Scientist: The target is a type II toxin-antitoxin system PemK/MazF family toxin from Chloroflexota: MLERGDIVLARFPFTDRTGTKVRPVLILAEVPGPHRDFLVMFISSQLKQALAGINVILDTAHPAFLRTGLKTASVFKVAKVASLSESLIVGPIGQLDDEMFQVLIGRLVHLLQTGQLPTAD

The starting nanobody, numbered sequentially, is: EVQLAESGGGLVEPGGSLRLSCAASGRTSSILLLGWGRQAPGKQRELVATINSFGSTNYVDSVKGRFTISRDNAKNTVYLQMNSLKPEDTAVYYCNAISLQPGRDIVESWGQGTQVTVSS

Computed backbone of the complex, before any changes:
Amino acid sequence: MLERGDIVLARFPFTDRTGTKVRPVLILAEVPGPHRDFLVMFISSQLKQALAGINVILDTAHPAFLRTGLKTASVFKVAKVASLSESLIVGPIGQLDDEMFQVLIGRLVHLLQTGQLPTAD
Amino acid sequence: EVQLAESGGGLVEPGGSLRLSCAASGRTSSILLLGWGRQAPGKQRELVATINSFGSTNYVDSVKGRFTISRDNAKNTVYLQMNSLKPEDTAVYYCNAISLQPGRDIVESWGQGTQVTVSS
């Protein structure tokens, strides 16, 4: 059973000619309804994509890193959210700790409520 | 590591059926996804069907309603039931797995393939 905070691999089936391109995503919520769909946040190993004030970098030294199942330092792309069918999920690889999950949720909610980036700490 | 062995290919008339099987061995508990791809002569390999650890399936549009993927977890085997076969389904069919190996490596494995020929 997939839960909020789980990190999974997902496939984007219409653009990968080999069917091999998978990427990690963070499960934000299950979408209510007759289908098993999930809201997800995209994760990238391209650290240049970290935008100051919104995206969050989790490096390999962070104490929560090992439980994520991520291989390398990664950026959570707070504004890149999508709804995915369970059928596009390859499988789970780890979990994000609750403190970091709430940080990401708070930044997303702030952006949605105000249209502005949160104030950096 | 994961090894994949396909069987069940052959020659069939249009409209006929075949059932492909793929036995997975090795570190099978690390498998996240099983599937089937195919490669027709002169074309790129395409993914045809997948089944994840939750039992959710995905198909390329050209085979929806005709092909059914299923798995038997006790036997570590995945099946592709191919009905209403058409000449354009002629290809080498490959079993596919995505697994999470030690060191957090995401590894994609393919079998050696089995020929399916749909003759007019």

Colleague: Every structure and effect here is predicted; none comes from measurement.

Scientist: What happens with the nanobody mutations asparagine 58 to aspartate and isoleucine 106 to valine?

Colleague: Predicted binding is improved, making this mutant the current lead. Asn58 in CDR2 only grazed the target, whereas the negative Asp58 forms a salt bridge with target Arg11, a plausible source of the gain. In CDR3, Val106 keeps isoleucine's contact with target Leu9.

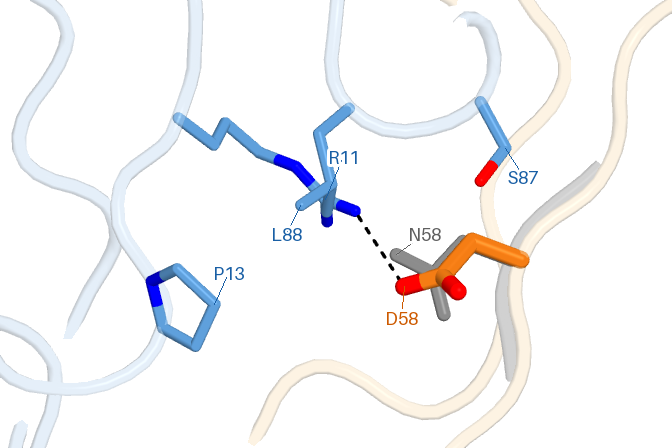
Asparagine 58 to aspartate near target Arg11 and Ser87, with the old side chain gray, the new one orange and target residues blue. In every panel, a dashed line is a polar contact in that particular model; the text counts only contacts that most of the models share.

Scientist: And leucine 33 to phenylalanine, serine 56 to alanine and glycine 103 to phenylalanine?

Colleague: Predicted binding is essentially unchanged, so the lead stays. Phe33 in CDR1 adds contact with target Arg11, and the binder's Ser53 gains hydrogen bonds to target Val90. Perhaps offsetting this, Ala56 cannot hydrogen-bond to target Glu86, and the Asp58 salt bridge disappears. Phe103 hardly reaches the target.

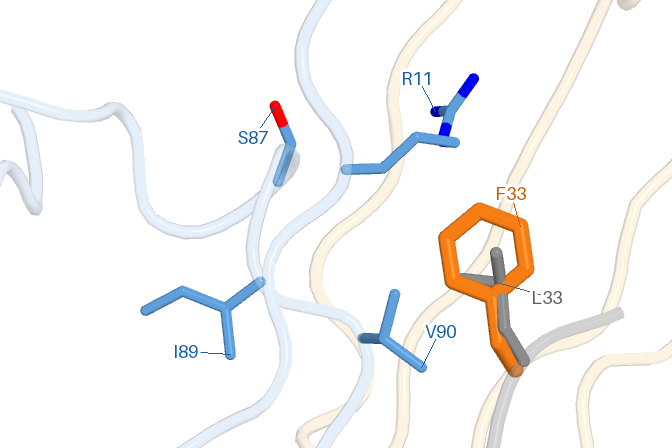
Leucine 33 to phenylalanine beside target Arg11 and Val90.

Scientist: What about asparagine 52 to leucine, aspartate 58 to glutamate and arginine 104 to lysine?

Colleague: That is predicted to bind far worse, with no reliable pose. In the lead, Asn52 hydrogen-bonds to the backbone of target Glu86 and Ile89, and Arg104 to that of target Leu66 and Leu70. Leucine cannot make such side-chain bonds and lysine offers fewer, which may explain it.

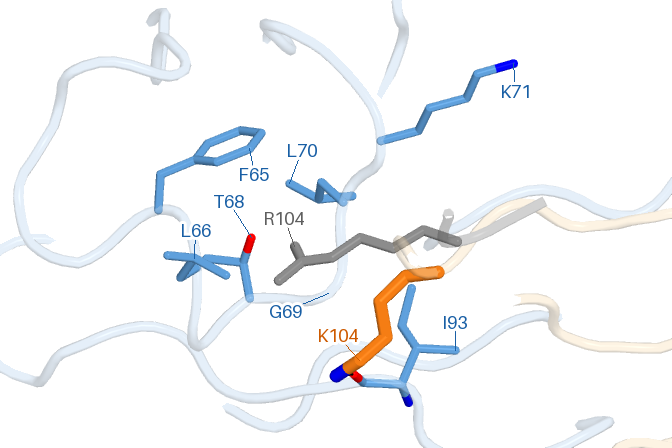
Arginine 104 to lysine near target Leu66, Leu70 and Lys71.

Scientist: Leucine 32 to tyrosine, threonine 57 to glutamine and glutamate 108 to leucine?

Colleague: These are predicted to weaken binding sharply, leaving the pose uncertain. Leu32 rests against target Val90 and Gly91, where tyrosine may fit poorly. The other two positions were peripheral, though they cannot be cleared.

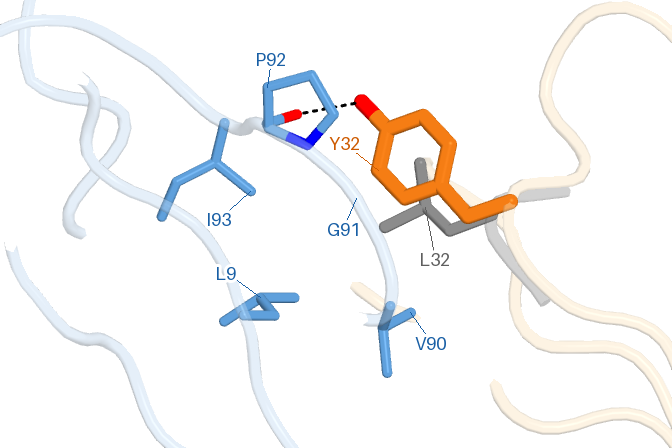
Leucine 32 to tyrosine beside target Val90 and Gly91.

Scientist: How do phenylalanine 54 to leucine, isoleucine 98 to tryptophan and leucine 100 to tyrosine fare?

Colleague: Predicted binding is greatly reduced, and no dependable complex emerges. Phe54 lay against target Leu2 and Glu86, Ile98 against target Val90, and Leu100 against target Ile93. Two larger rings in CDR3 could crowd that hydrophobic surface.

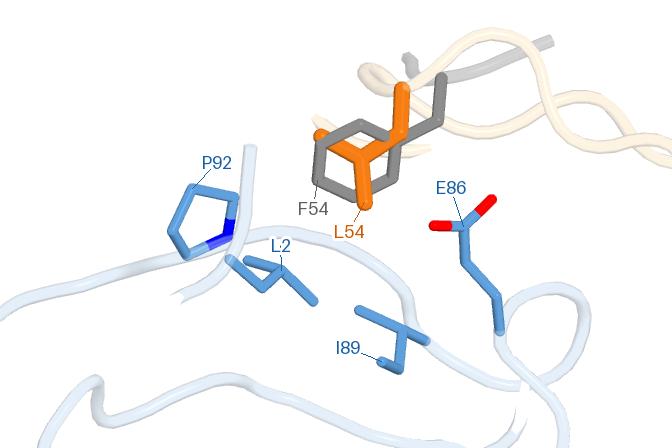
Phenylalanine 54 to leucine near target Leu2 and Glu86.

Scientist: Leucine 32 to tryptophan with aspartate 105 to glycine?

Colleague: The pair is predicted to bind much worse, without a trustworthy pose. Glycine removes the salt bridge from Asp105 to target Lys71, and tryptophan adds bulk where leucine met target Val90. Either could be responsible.

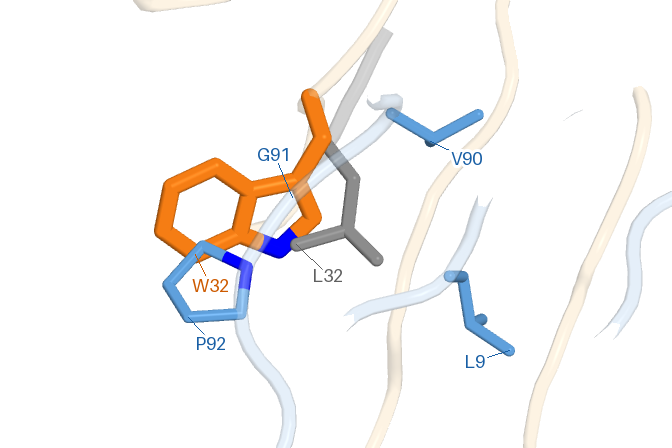
Leucine 32 to tryptophan beside target Val90 and Gly91.

Scientist: What of leucine 32 to glutamine, leucine 33 to methionine and isoleucine 98 to leucine?

Colleague: Predicted binding is about the same, and the lead stands. All three still touch target Val90, with Met33 and Leu98 also reaching target Arg11, whose salt bridge passes from the binder's Asp58 to its Glu108. Similar-sized, flexible replacements seem tolerated.

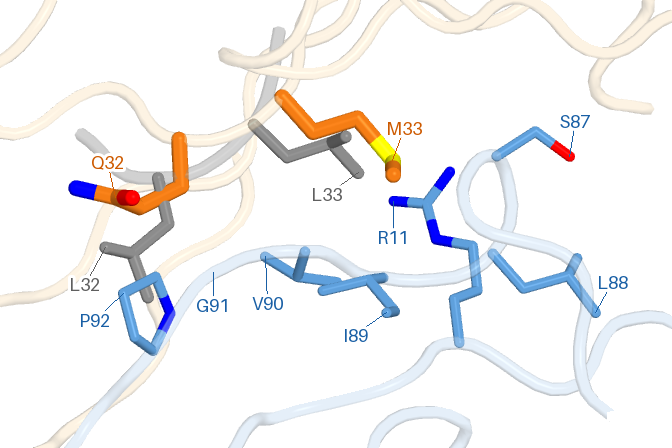
Leucine 33 to methionine and leucine 32 to glutamine around target Arg11 and Val90.

Scientist: Phenylalanine 54 to tryptophan, aspartate 58 to isoleucine and aspartate 105 to tyrosine?

Colleague: This mutant is predicted to diminish binding severely and has no convincing placement. It removes the acidic partners of target Arg11 and Lys71 while enlarging the ring beside target Leu2, so the cause is unresolved.

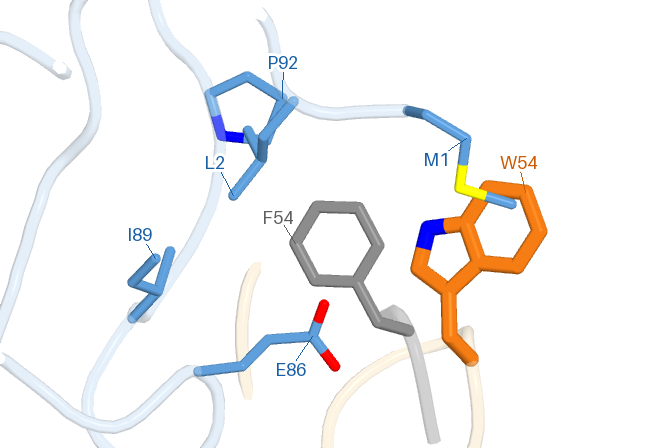
Phenylalanine 54 to tryptophan, laid onto the earlier design's pose, near target Leu2 and Glu86.

Scientist: And serine 56 to aspartate, threonine 57 to isoleucine and valine 106 to proline?

Colleague: Predicted binding is much reduced. Ser56 hydrogen-bonded to target Glu86, but Asp56 puts a negative charge beside it, probably causing repulsion. Ile57 makes no lasting contact, Pro106 touches target Leu9 and Val22, and the Asp58 salt bridge is lost.

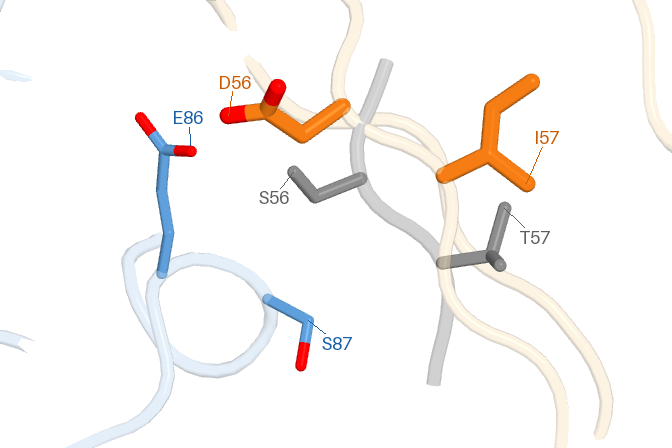
Serine 56 to aspartate and threonine 57 to isoleucine near target Glu86 and Ser87.

Scientist: What about leucine 33 to alanine, leucine 100 to valine and glycine 103 to leucine?

Colleague: They are predicted to boost binding greatly, and this becomes the current lead. Ala33 still touches target Val90, while Val100 and Leu103 only brush the target. The binder's Asn52 now contacts Val90 and its Ser53 hydrogen-bonds to that residue's backbone, although the Asp58 salt bridge goes. Smaller side chains may let CDR2 settle closer, but those Ser53 bonds also appeared in mutants that did not improve.

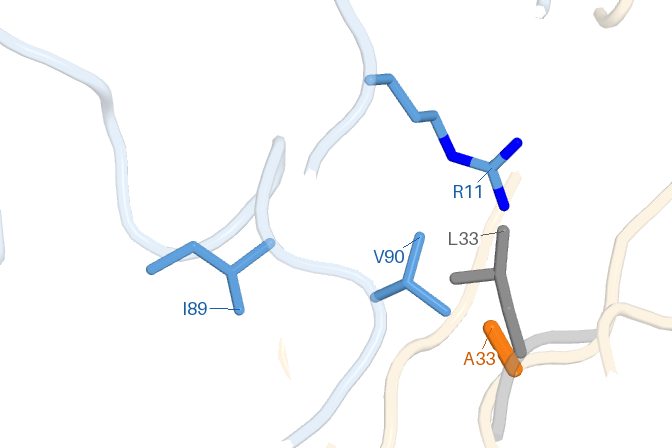
Leucine 33 to alanine near target Arg11, Ile89 and Val90.

Scientist: Phenylalanine 54 to leucine, this time with glutamine 101 to asparagine?

Colleague: It is predicted to bind better and takes over as the current lead. Leu54 keeps contact with target Leu2 and Glu86 but gives up Pro92, and position 101 has no stable contact either way. The contacts don't explain the gain, though it suggests Leu54 was not the main problem earlier.

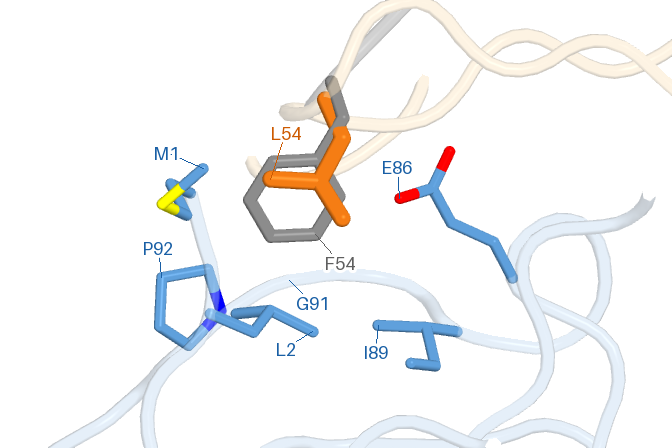
Phenylalanine 54 to leucine near target Leu2, Glu86 and Pro92.

Scientist: Leucine 32 to proline and isoleucine 98 to tyrosine?

Colleague: Predicted binding is sharply reduced, with no credible pose. Both original side chains pressed against target Val90. Proline may distort CDR1, and tyrosine may be too large.

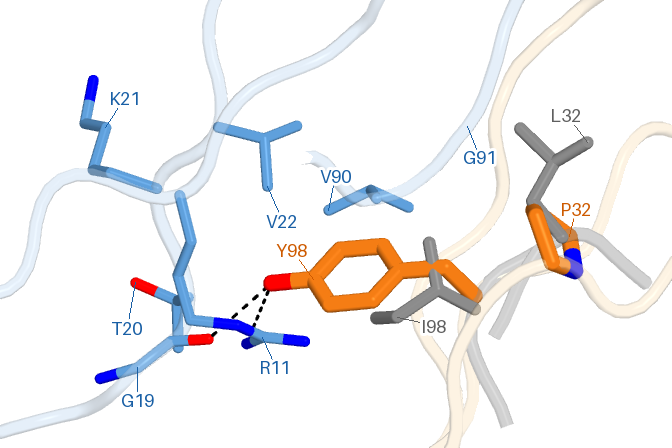
Isoleucine 98 to tyrosine and leucine 32 to proline near target Arg11, Val90 and Gly91.

Scientist: How about leucine 32 to phenylalanine, alanine 33 to leucine and leucine 54 to phenylalanine?

Colleague: That is predicted to bind far worse. All three keep their target partners, but the binder's Asn52 loses its packing against target Ile89 and Val90, and Ser53 its backbone-to-backbone bond. Added bulk may displace CDR2. Regaining the salt bridge to target Arg11 does not compensate.

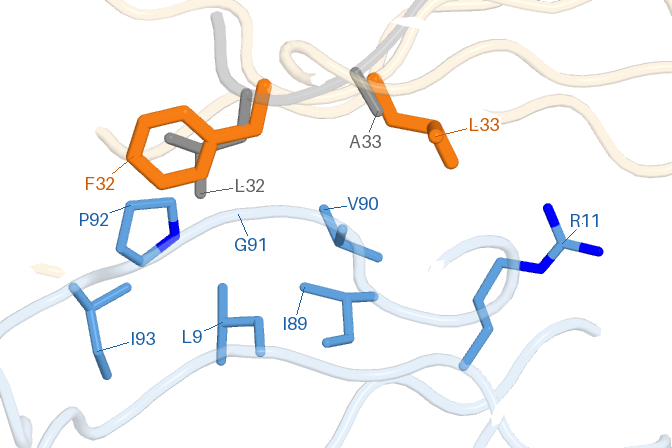
Leucine 32 to phenylalanine and alanine 33 to leucine around target Val90 and Gly91.

Scientist: Serine 53 to glycine with aspartate 105 to leucine?

Colleague: These are predicted to weaken binding. Gly53 loses serine's hydrogen bonds to target Val90, and Leu105 touches target Lys71 without a salt bridge. Both polar losses may contribute.

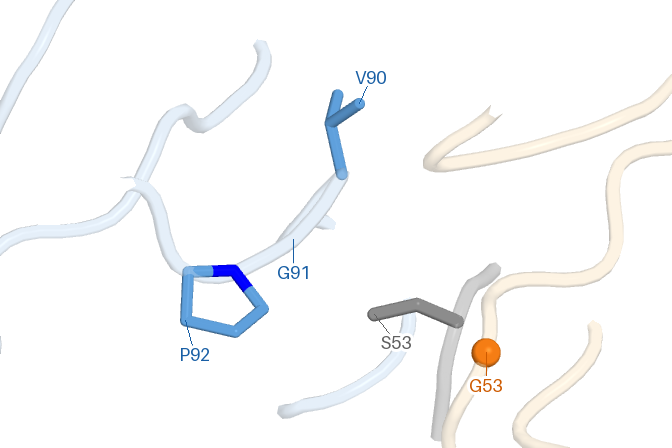
Serine 53 to glycine beside target Val90, Gly91 and Pro92.

Scientist: And isoleucine 98 to tyrosine with arginine 104 to glutamate?

Colleague: Predicted binding is greatly reduced, and the pose is unreliable. Glutamate cannot donate arginine's hydrogen bonds to the backbone of target Leu66 and Leu70, and a ring again replaces isoleucine beside target Val90.

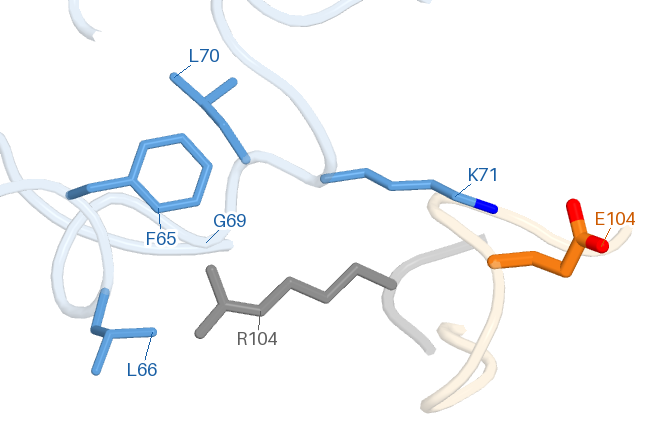
Arginine 104 to glutamate, laid onto the earlier design's pose, near target Leu66, Leu70 and Lys71.

Scientist: Leucine 32 to isoleucine and asparagine 52 to glutamine?

Colleague: The mutant is predicted to bind much worse, with no settled pose. Glutamine's extra carbon may misplace the amide that bonded to the backbone of target Glu86 and Ile89. Isoleucine's different branching beside target Val90 could also matter.

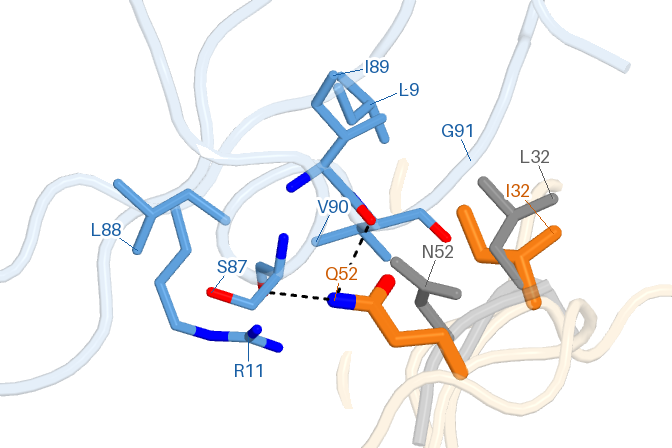
Asparagine 52 to glutamine and leucine 32 to isoleucine near target Ile89 and Val90.

Scientist: What of leucine 54 to histidine, serine 56 to leucine and aspartate 105 to tryptophan?

Colleague: They are predicted to diminish binding heavily. His54 loses contact with target Glu86, Leu56 cannot hydrogen-bond to it, and Trp105 meets target Lys71 without pairing charges. Packing alone seems a poor substitute here.

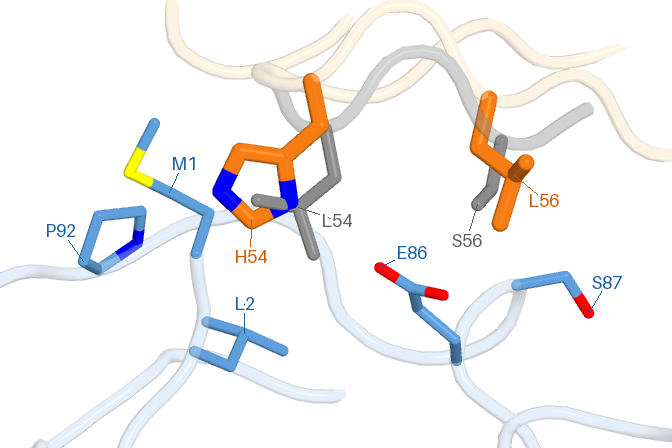
Leucine 54 to histidine and serine 56 to leucine near target Leu2, Glu86 and Ser87.

Scientist: Leucine 32 to isoleucine, arginine 104 to valine and valine 106 to tryptophan?

Colleague: Predicted binding is far lower. Ile32 retains leucine's contacts and Trp106 spreads from target Leu9 to Pro24, Lys71 and Ile93, but Val104 loses its hold on the target. The missing arginine is the likeliest cause.

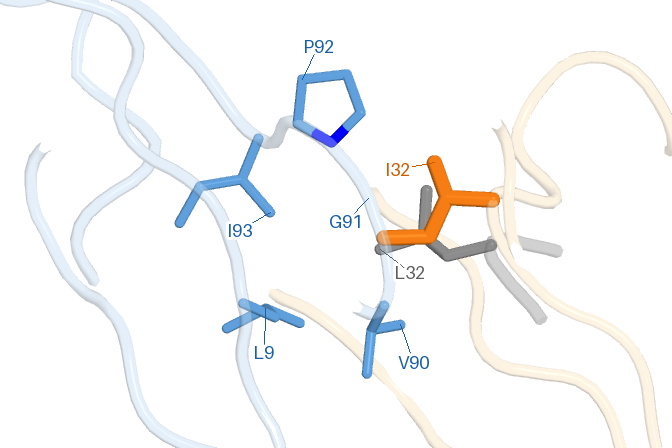
Leucine 32 to isoleucine beside target Val90 and Gly91.

Scientist: Which design comes out best?

Colleague: The current lead, carrying Ala33, Leu54, Asp58, Val100, Asn101, Leu103 and Val106. It is predicted to bind far better than the start, with a confidently modelled interface: EVQLAESGGGLVEPGGSLRLSCAASGRTSSILALGWGRQAPGKQRELVATINSLGSTDYVDSVKGRFTISRDNAKNTVYLQMNSLKPEDTAVYYCNAISVNPLRDVVESWGQGTQVTVSS

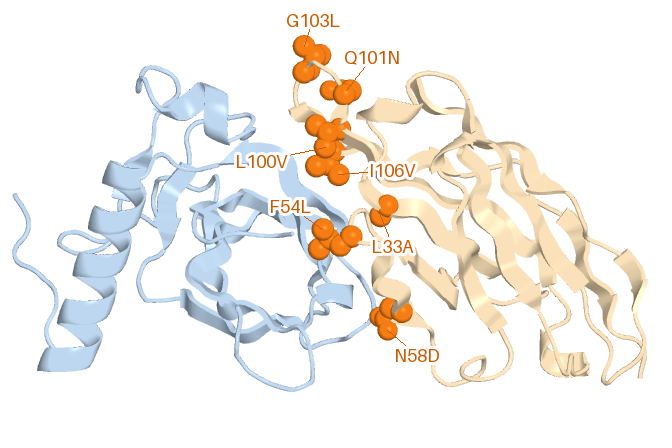
The final complex, with the target pale blue, the binder pale orange and side chains that differ from the start as orange spheres.

Scientist: So what does this target want?

Colleague: The predictions favor compact hydrophobic binder residues: Leu32, Ala33 and Ile98 around target Val90, Leu54 against target Leu2, and Val106 against target Leu9. They favor hydrogen bonds to the target's backbone from Asn52, Ser53 and Arg104, with Ser56 bonding to target Glu86 and Asp105 pairing with target Lys71. The salt bridge to target Arg11 appears dispensable.

They disfavor rings at binder positions 32 and 98, negative charge at 56, and replacing Asn52, Arg104 or Asp105. Since mutations always came in groups, each single-position preference remains an inference.